Ranking minibinder variants against an Anaerostipes DUF3793 protein

The target is a DUF3793 family protein from Anaerostipes.

Target sequence: MGEKTLSDLIVEQCAPTLAGMKCGSLFNYRYQGTTAARQEIRSWNQRLNPCGLYLEELKWREESVLVYVYRRKDLDQRLREEGIAELLSDFGYSGTEAGDCLSHLKSRLLADDFPHEIGVFLDYPLGDVLGFIENRGMNCRLCGMWKVYCDQCEALKLFKKYKKCKEVYWKLYQQGRGILKMTVAA

Starting minibinder sequence: MREILERWKQYLEHFPNHGDFMLPIMIDQLNKEIERNPHLREELEEEAKEIIAEFKEYLKRFQ

Co-folded model of the target and the binder:
Amino acid sequence: MGEKTLSDLIVEQCAPTLAGMKCGSLFNYRYQGTTAARQEIRSWNQRLNPCGLYLEELKWREESVLVYVYRRKDLDQRLREEGIAELLSDFGYSGTEAGDCLSHLKSRLLADDFPHEIGVFLDYPLGDVLGFIENRGMNCRLCGMWKVYCDQCEALKLFKKYKKCKEVYWKLYQQGRGILKMTVAA
Amino acid sequence: MREILERWKQYLEHFPNHGDFMLPIMIDQLNKEIERNPHLREELEEEAKEIIAEFKEYLKRFQ
């Protein structure tokens, strides 16, 4: 089994985002050379930006880059939701503009840590983001694609929805369906 | 140092697809703890090896 390509990761890890079901998805891309990786990411931005989707390079490492794929309009709306701006201000974020928030997220990642609030950018329910922080990761009611602290019914519906989306997208991709044909334009 | 392991296991359960990103961070944190206590280096290096092996095994649950 070889290293996954950037194309493989976009489909495998970001299907719900491509489908318009969530504002953003995150994956770690293990690349062979930085110049080639930057060119690949630039190329995908050129193809996806007209659809309203963007790739952001959050953290470069010697052999990998953490990539955030997001729907800009949906992220802007998410960041303006009640309670989100307040939570993020506790971690040093100012304002609700996606570009500024992503710049601050990058600075949070420079501290060689995995910031708790990143669940906001992954469109986790706010109650589950807060629950994880407040309980220091313990005492969740259910563990699926994330730890659930609040509305189990809502979380289970989202898990089912995202799982089905990922299965369908991967199958279509393996059958030769182009990524742009599977992307819902914003 | 085992509190570091438990913290990262909690993170991995909340962010299950990002263990390969987390592992180097955890290793750096363990190394910093060792450097903070040089008189215990041999003991702490052995503990760190055990912690790293445990976390790598734990990662397999999320692959």

Nothing here is measured: every structure and every outcome is a computed prediction.

Round 1. The starting design is the first template, and it receives D20Q+M22L+P24D, all in its second helix. Binder Asp20 hydrogen-bonds to target Asn28, Met22 rests on target Phe114, and Pro24 lies against target Arg61. Together the swaps appear to improve predicted binding, and the variant becomes the template. Gln20 still meets Asn28 without the hydrogen bond, Leu22 keeps the Phe114 contact, and Asp24 forms a salt bridge with Arg61. That charge pair is a plausible source of the gain, but its share cannot be separated from those of the other swaps.

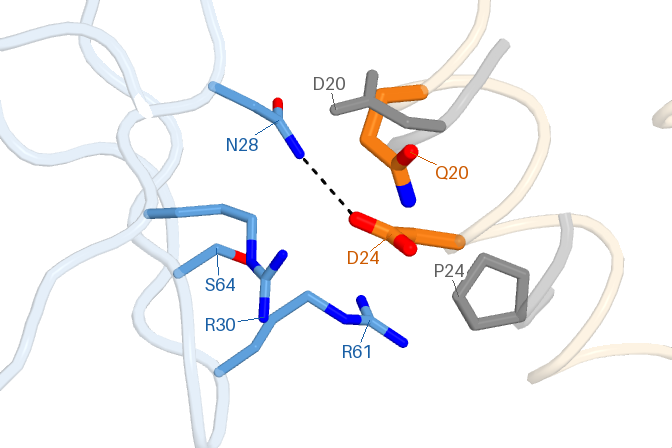
P24D and D20Q near target Asn28, Arg30, Arg61 and Ser64, with old side chains in gray, new ones in orange and target residues in blue. These views use one predicted model apiece and draw its polar contacts as dashes; the description keeps to bonds found in a majority of the models.

Round 2. F21R replaces a ring on the second helix that nestles among target Leu26, Leu66, Leu109, Phe114 and Ile118. Per the run, the swap appears to compromise predicted binding severely, so the template stays. No reliable bound arrangement emerges. The likely reason is that arginine must shed water to enter this hydrophobic patch, and those residues offer its charge little in return.

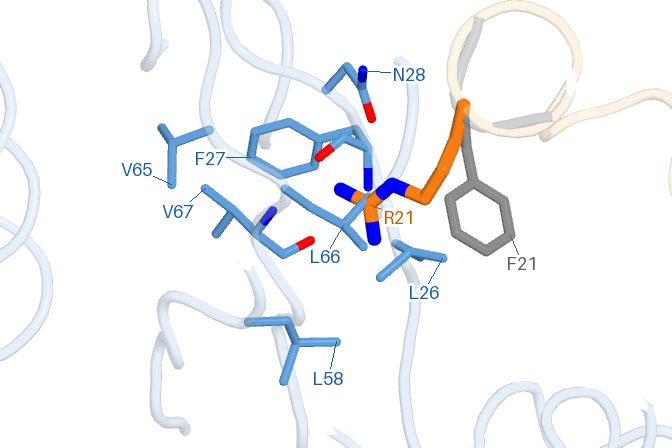
F21R laid onto the template's pose, among target Leu26, Phe27, Asn28 and Leu66.

Round 3. D24I changes the binder aspartate that lies against target Arg61 and pairs with its charge. For the binder in complex with the target, this is predicted to be a strongly affinity-reducing change, and Asp24 is kept. The variant cannot be placed with confidence. Isoleucine cannot form the salt bridge, but neither could the starting proline, so its branched, nonpolar bulk may also be a poor match for this polar spot.

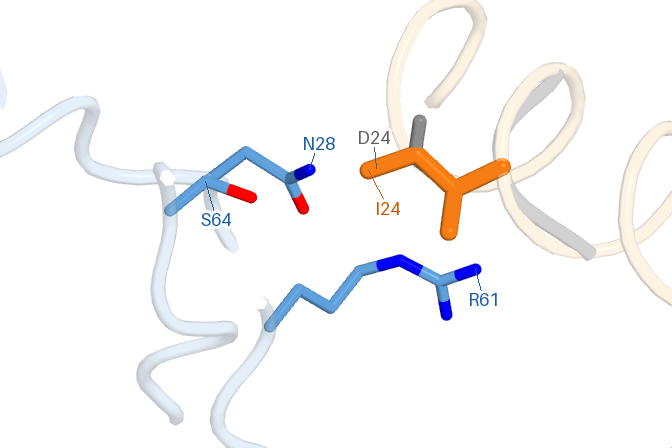
D24I superimposed on the template's pose, beside target Asn28, Arg61 and Ser64.

Round 4. E13Q+H14Y+Q20H touches both helices. Binder Glu13 forms a salt bridge with target Lys147, and Gln20 leans on target Asn28. Binder His14 sits against target Tyr124 and Phe132 while hydrogen-bonding to the Lys147 backbone. The combination appears to impair modelled binding greatly and is set aside. Its contacts are too uncertain to read. Removing a charge pair and crowding the histidine site with a larger ring could both contribute.

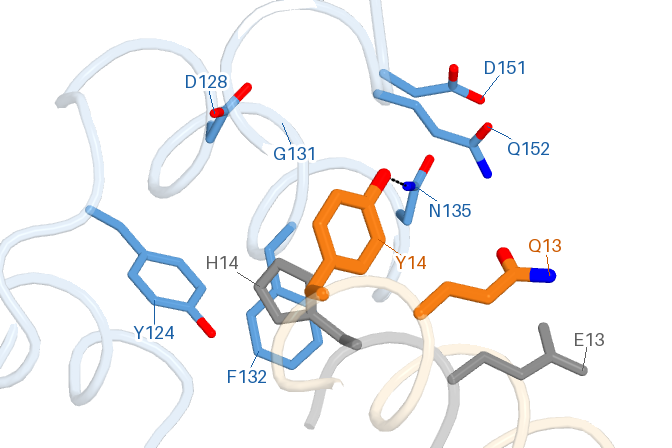
H14Y and E13Q with target Tyr124, Asp128, Phe132 and Asn135.

Round 5. H14Q alters only the first-helix histidine, which contacts target Tyr124, Phe132 and Lys147. By the computed ranking, the swap appears to compromise binding badly, and the template is unchanged. No trustworthy complex results, but this single swap shows that position 14 matters by itself. Glutamine can mimic some of histidine's hydrogen bonding, which suggests that the flat ring is part of what the site needs.

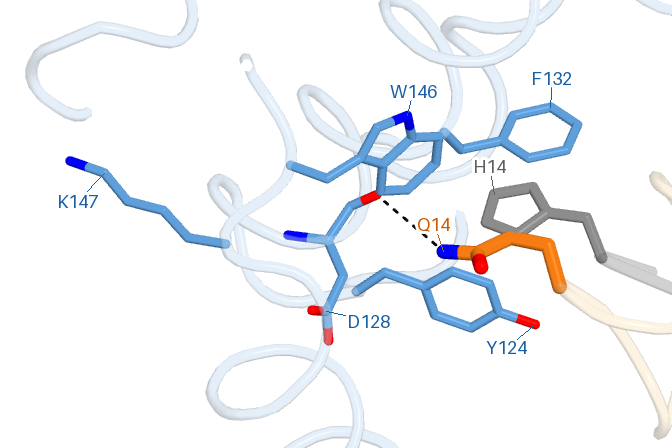
H14Q amid target Tyr124, Asp128, Phe132, Trp146 and Lys147.

Round 6. E13D shortens the first-helix glutamate that forms a salt bridge with target Lys147. In the modelled complex, this is an affinity-reducing change, so Glu13 stays. Asp13 still touches Lys147, but the salt bridge is gone. Both side chains carry the same charge, so the difference probably lies in reach: with one carbon fewer, the carboxylate falls short of its partner.

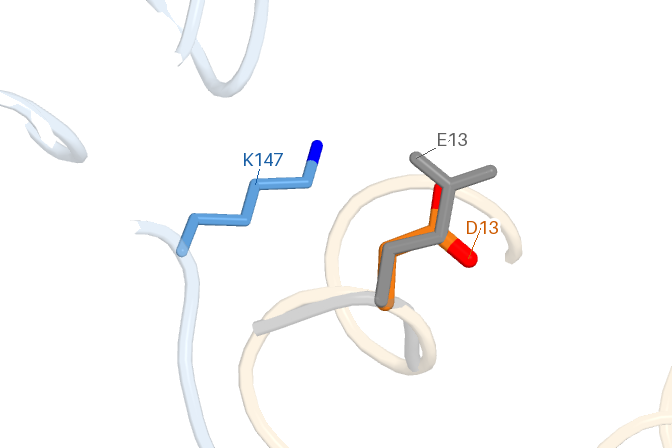
E13D next to target Lys147.

Round 7. Q10L+Y11V+Q29Y changes two neighbours on the first helix and one residue on the second. Binder Gln10 hydrogen-bonds to target Lys147, and Gln29 grazes target Asp112. Binder Tyr11 lies against target Phe114, His116 and Phe132, with a hydrogen bond to His116. The swaps appear to impair predicted binding sharply and are dropped. The binder's placement becomes uncertain. Valine is probably too small to cover the surface that tyrosine does, though the other swaps may share the blame.

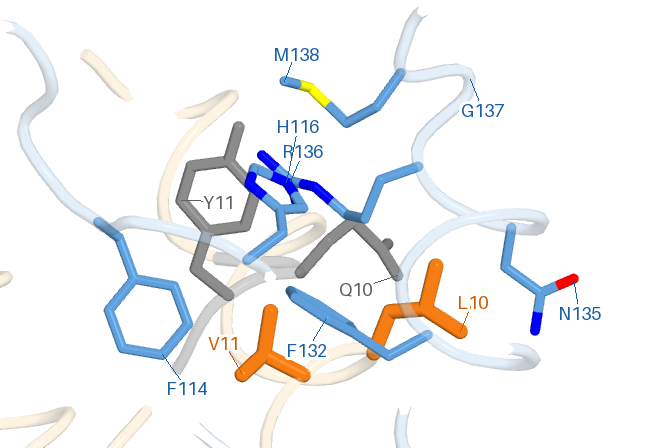
Y11V and Q10L with target Phe114, His116, Phe132 and Gly137.

Round 8. N17L+L22F+D24A spans the binder's loop and second helix. Asn17 brushes target Gln13 and Met145, Leu22 contacts target Phe114, and Asp24 pairs with target Arg61. Per the run, the trio appears to compromise predicted binding heavily, and the template holds. There is no dependable structure to inspect. Losing the Asp24 charge would be consistent with round 3, but a bulkier residue at 22 or a greasy one at 17 could also hurt.

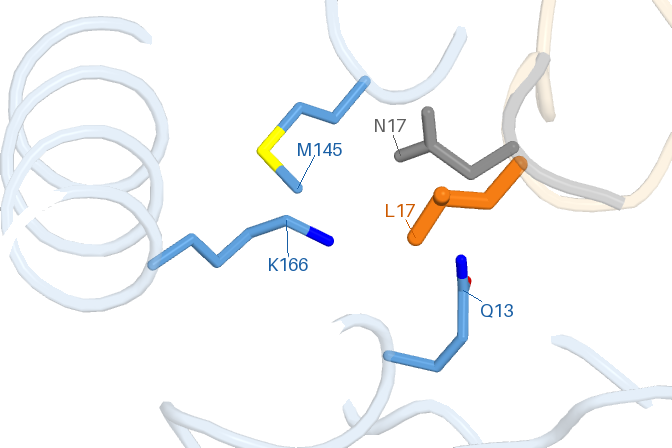
N17L overlaid on the template's pose, near target Gln13, Met145 and Lys166.

Round 9. Y11S+H14Y+Q20N replaces binder Tyr11 and His14, which both touch target Phe132 among other aromatic residues, along with Gln20 beside target Asn28. For the bound pair, the prediction is a large drop in affinity, and none of the swaps is kept. The modelling settles on no clear binding mode. Shrinking one ring position while enlarging the other plausibly spoils the first helix's fit, although no swap is tested alone here.

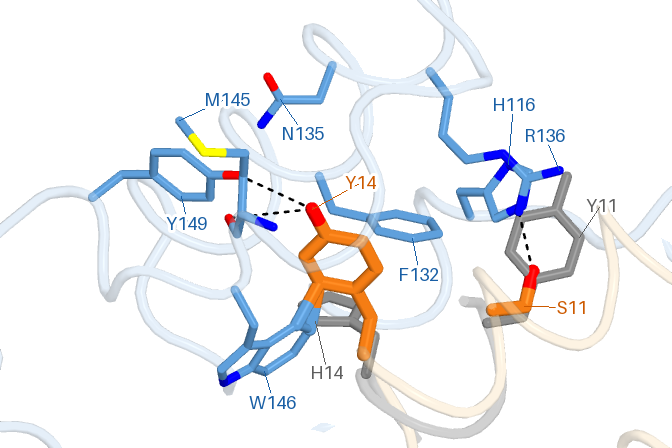
H14Y and Y11S with target His116, Phe132, Met145 and Trp146.

Round 10. Q10Y puts an aromatic ring where binder Gln10 hydrogen-bonds to target Lys147. The swap appears to impair computed binding severely, so Gln10 remains. Without a credible pose, the contacts cannot explain the result. One possibility is that a broad, rigid ring does not fit where a slender, flexible side chain can bend along the target's surface.

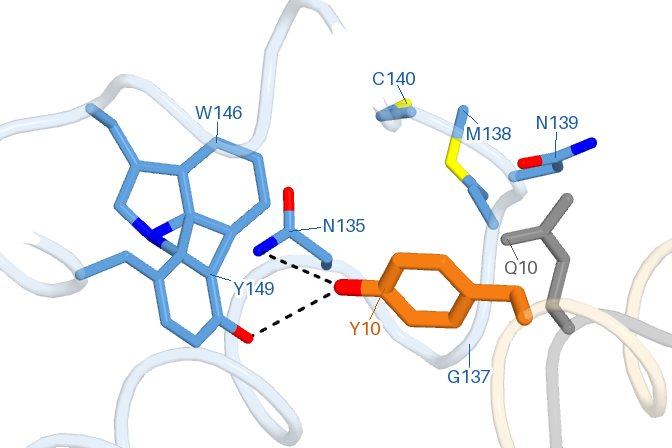
Q10Y near target Asn135, Gly137, Met138 and Trp146.

Round 11. I25E places an acid on the second helix, where binder Ile25 rests against target Phe114. According to the run, the swap appears to boost predicted binding, and it joins the template. Glu25 gives up the Phe114 contact and forms salt bridges with target Lys59 and Arg61. Position 25 seems to lie on the border between hydrophobic and basic patches, where matching the charges is worth more than the nonpolar contact.

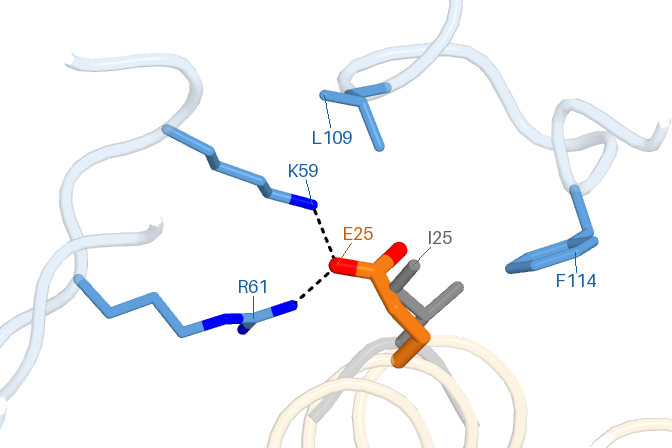
I25E with target Lys59, Arg61, Leu109 and Phe114.

Round 12. Y11F+F15W+K32R keeps each binder residue within its chemical family. Tyr11 hydrogen-bonds to target His116, and Lys32 on the second helix pairs with target Asp112. The loop's Phe15 tucks against target Phe114, Ile118, Leu122 and Tyr124. In complex with the target, the variant is predicted to lose a great deal of affinity, and it is discarded. Its bound position is unresolved. Tryptophan may overfill the Phe15 site, or the Tyr11 hydroxyl may be missed; similar chemistry does not guarantee a similar fit.

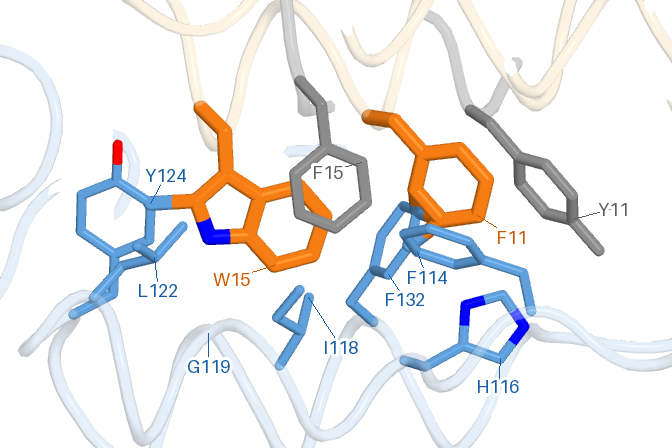
F15W and Y11F among target Phe114, His116, Ile118, Leu122 and Tyr124.

Round 13. H14Q is now applied to the template carrying Glu25, in which binder His14 still contacts target Tyr124, Phe132 and Lys147. The swap again appears to impair predicted binding greatly, and His14 stays. This time the contacts can be read: Gln14 keeps Phe132 and the hydrogen bond to the Lys147 backbone, but loses Tyr124 and its close fit against Lys147. That hydrogen bond alone therefore seems insufficient without the ring's packing.

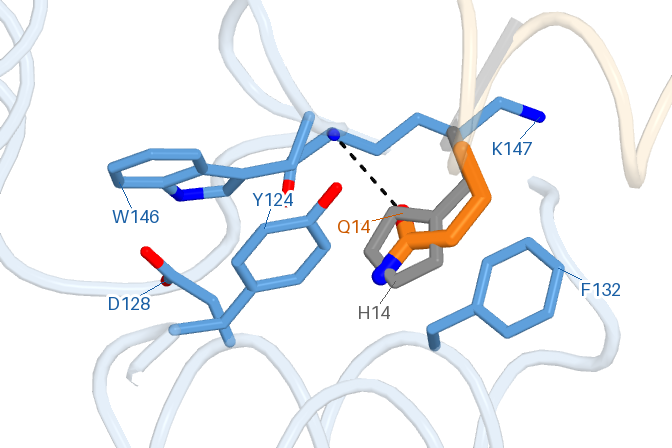
H14Q beside target Tyr124, Asp128, Phe132, Trp146 and Lys147.

Round 14. Y11F+Q20V+L22M alters binder Tyr11, the hydrogen-bond partner of target His116; Gln20, which only skims target Asn28 and Arg30; and Leu22, which lies on target Phe114. In the computed comparison, the set appears to compromise binding deeply, leaving the template as it is. No convincing complex is found. Y11F is shared with round 12, which casts suspicion on the missing hydroxyl without proving the case. Valine's low preference for helices could matter too.

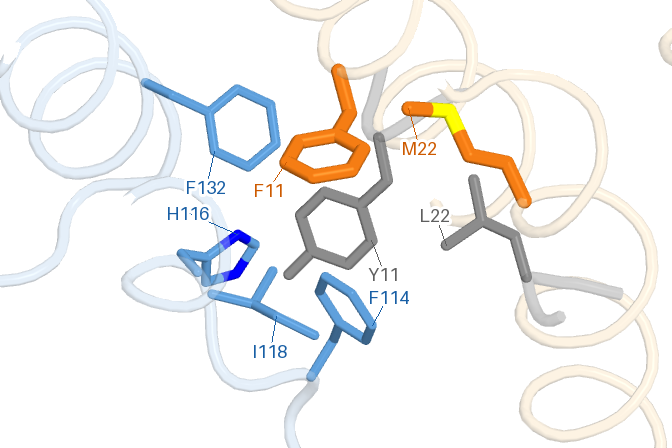
Y11F and L22M with target Phe114, His116, Ile118 and Phe132.

Round 15. H18I changes a binder loop histidine that touches target Leu26 and hydrogen-bonds to its backbone. For the binder in complex with the target, this is predicted to be an affinity-enhancing change, and the variant becomes the template. Ile18 gives up the hydrogen bond but keeps Leu26 and reaches target Phe27 and Phe114. Elsewhere, target Asp113 gains a salt bridge with binder Arg7 and a hydrogen bond with binder Tyr11, while binder Phe21 loses some contacts. A nonpolar side chain probably suits these greasy surroundings better than histidine does.

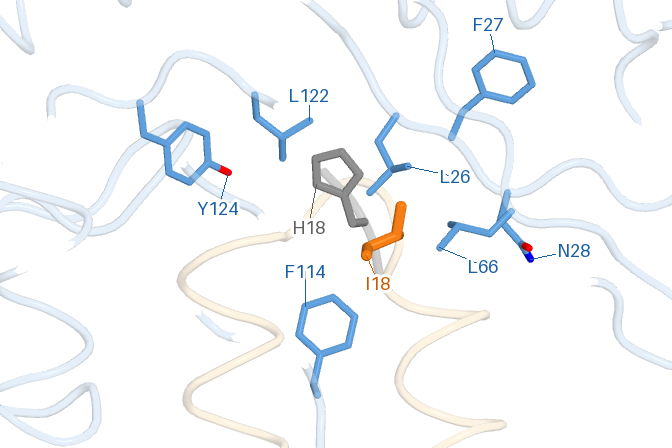
H18I among target Leu26, Phe27, Leu66 and Phe114.

Round 16. F15Y+F21Y+K32L adds hydroxyls to two binder rings and removes a charge. Phe15 contacts target Phe114, Ile118, Leu122 and Tyr124, while Phe21 now lies against target Asn28, Lys59, Arg61, Leu66 and Phe114. Lys32 pairs with target Asp112. The swaps appear to have essentially no effect on predicted binding, so the template is retained. Both tyrosines preserve the ring contacts, and Tyr15 adds a hydrogen bond to target His116, whereas Leu32 scarcely reaches Asp112. Gains and losses may cancel, or each may be small.

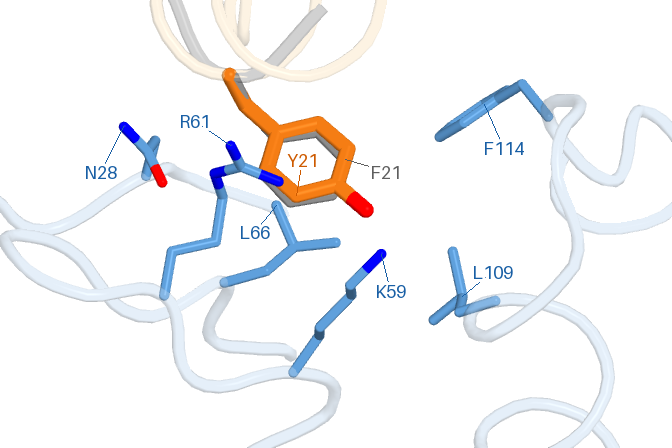
F21Y with target Asn28, Lys59, Arg61, Leu66 and Phe114.

Round 17. Q10K replaces the binder glutamine that now touches target Phe132 and Gly137 and hydrogen-bonds to target Lys147. Per the run, the swap appears neutral for predicted binding, and it is not carried forward. Lys10 loses the hydrogen bond, keeps the other contacts and adds target Met138. Set beside Q10Y, this suggests that a slim, flexible shape matters more here than that particular bond.

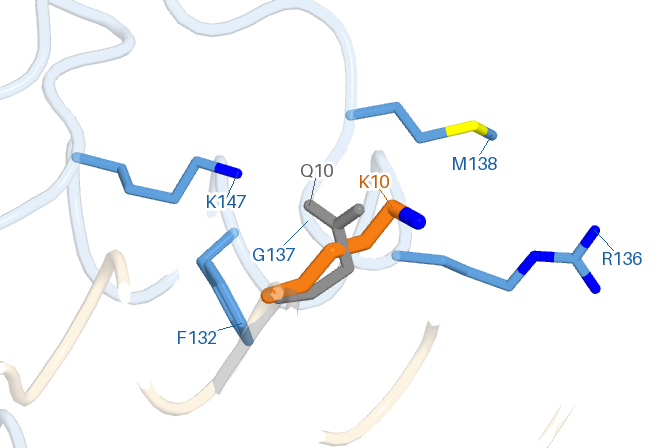
Q10K near target Phe132, Gly137, Met138 and Lys147.

The best design overall is the template from round 15, which carries H18I+D20Q+M22L+P24D+I25E. It ranks far above the start in predicted binding, and its interface is modelled with confidence.

Final sequence: MREILERWKQYLEHFPNIGQFLLDEMIDQLNKEIERNPHLREELEEEAKEIIAEFKEYLKRFQ

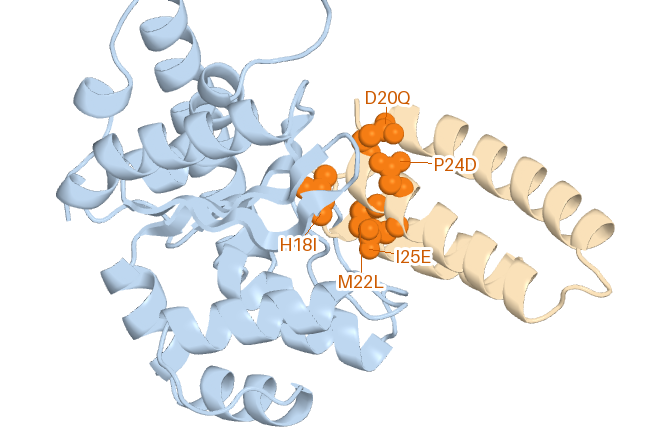
The whole final complex, with the target in pale blue, the binder in pale orange and the side chains that differ from the start as orange spheres.

The predictions favor a binder that gathers hydrophobic side chains around target Phe114: aromatic rings at binder positions 8, 11, 15 and 21, and aliphatic residues at 18 and 22. Single swaps support isoleucine over histidine at 18 and phenylalanine over arginine at 21, while tyrosines at 15 and 21 are tolerated in the one combination tried. Position 14 favors histidine, whose ring fits against target Tyr124 and Phe132 while bonding to the backbone of target Lys147. Position 10 accepts a flexible glutamine or lysine.

Around that core, the predictions favor acids facing the target's basic residues. Binder Asp24 and Glu25 engage target Arg61, Glu25 also reaches target Lys59, and position 13 needs glutamate's length to pair with target Lys147.

The swaps to avoid are arginine at 21, isoleucine at 24, glutamine at 14, tyrosine at 10 and, less severely, aspartate at 13. Replacing Tyr11, or introducing tyrosine at 14 or tryptophan at 15, also looks risky, although that evidence comes only from combined swaps.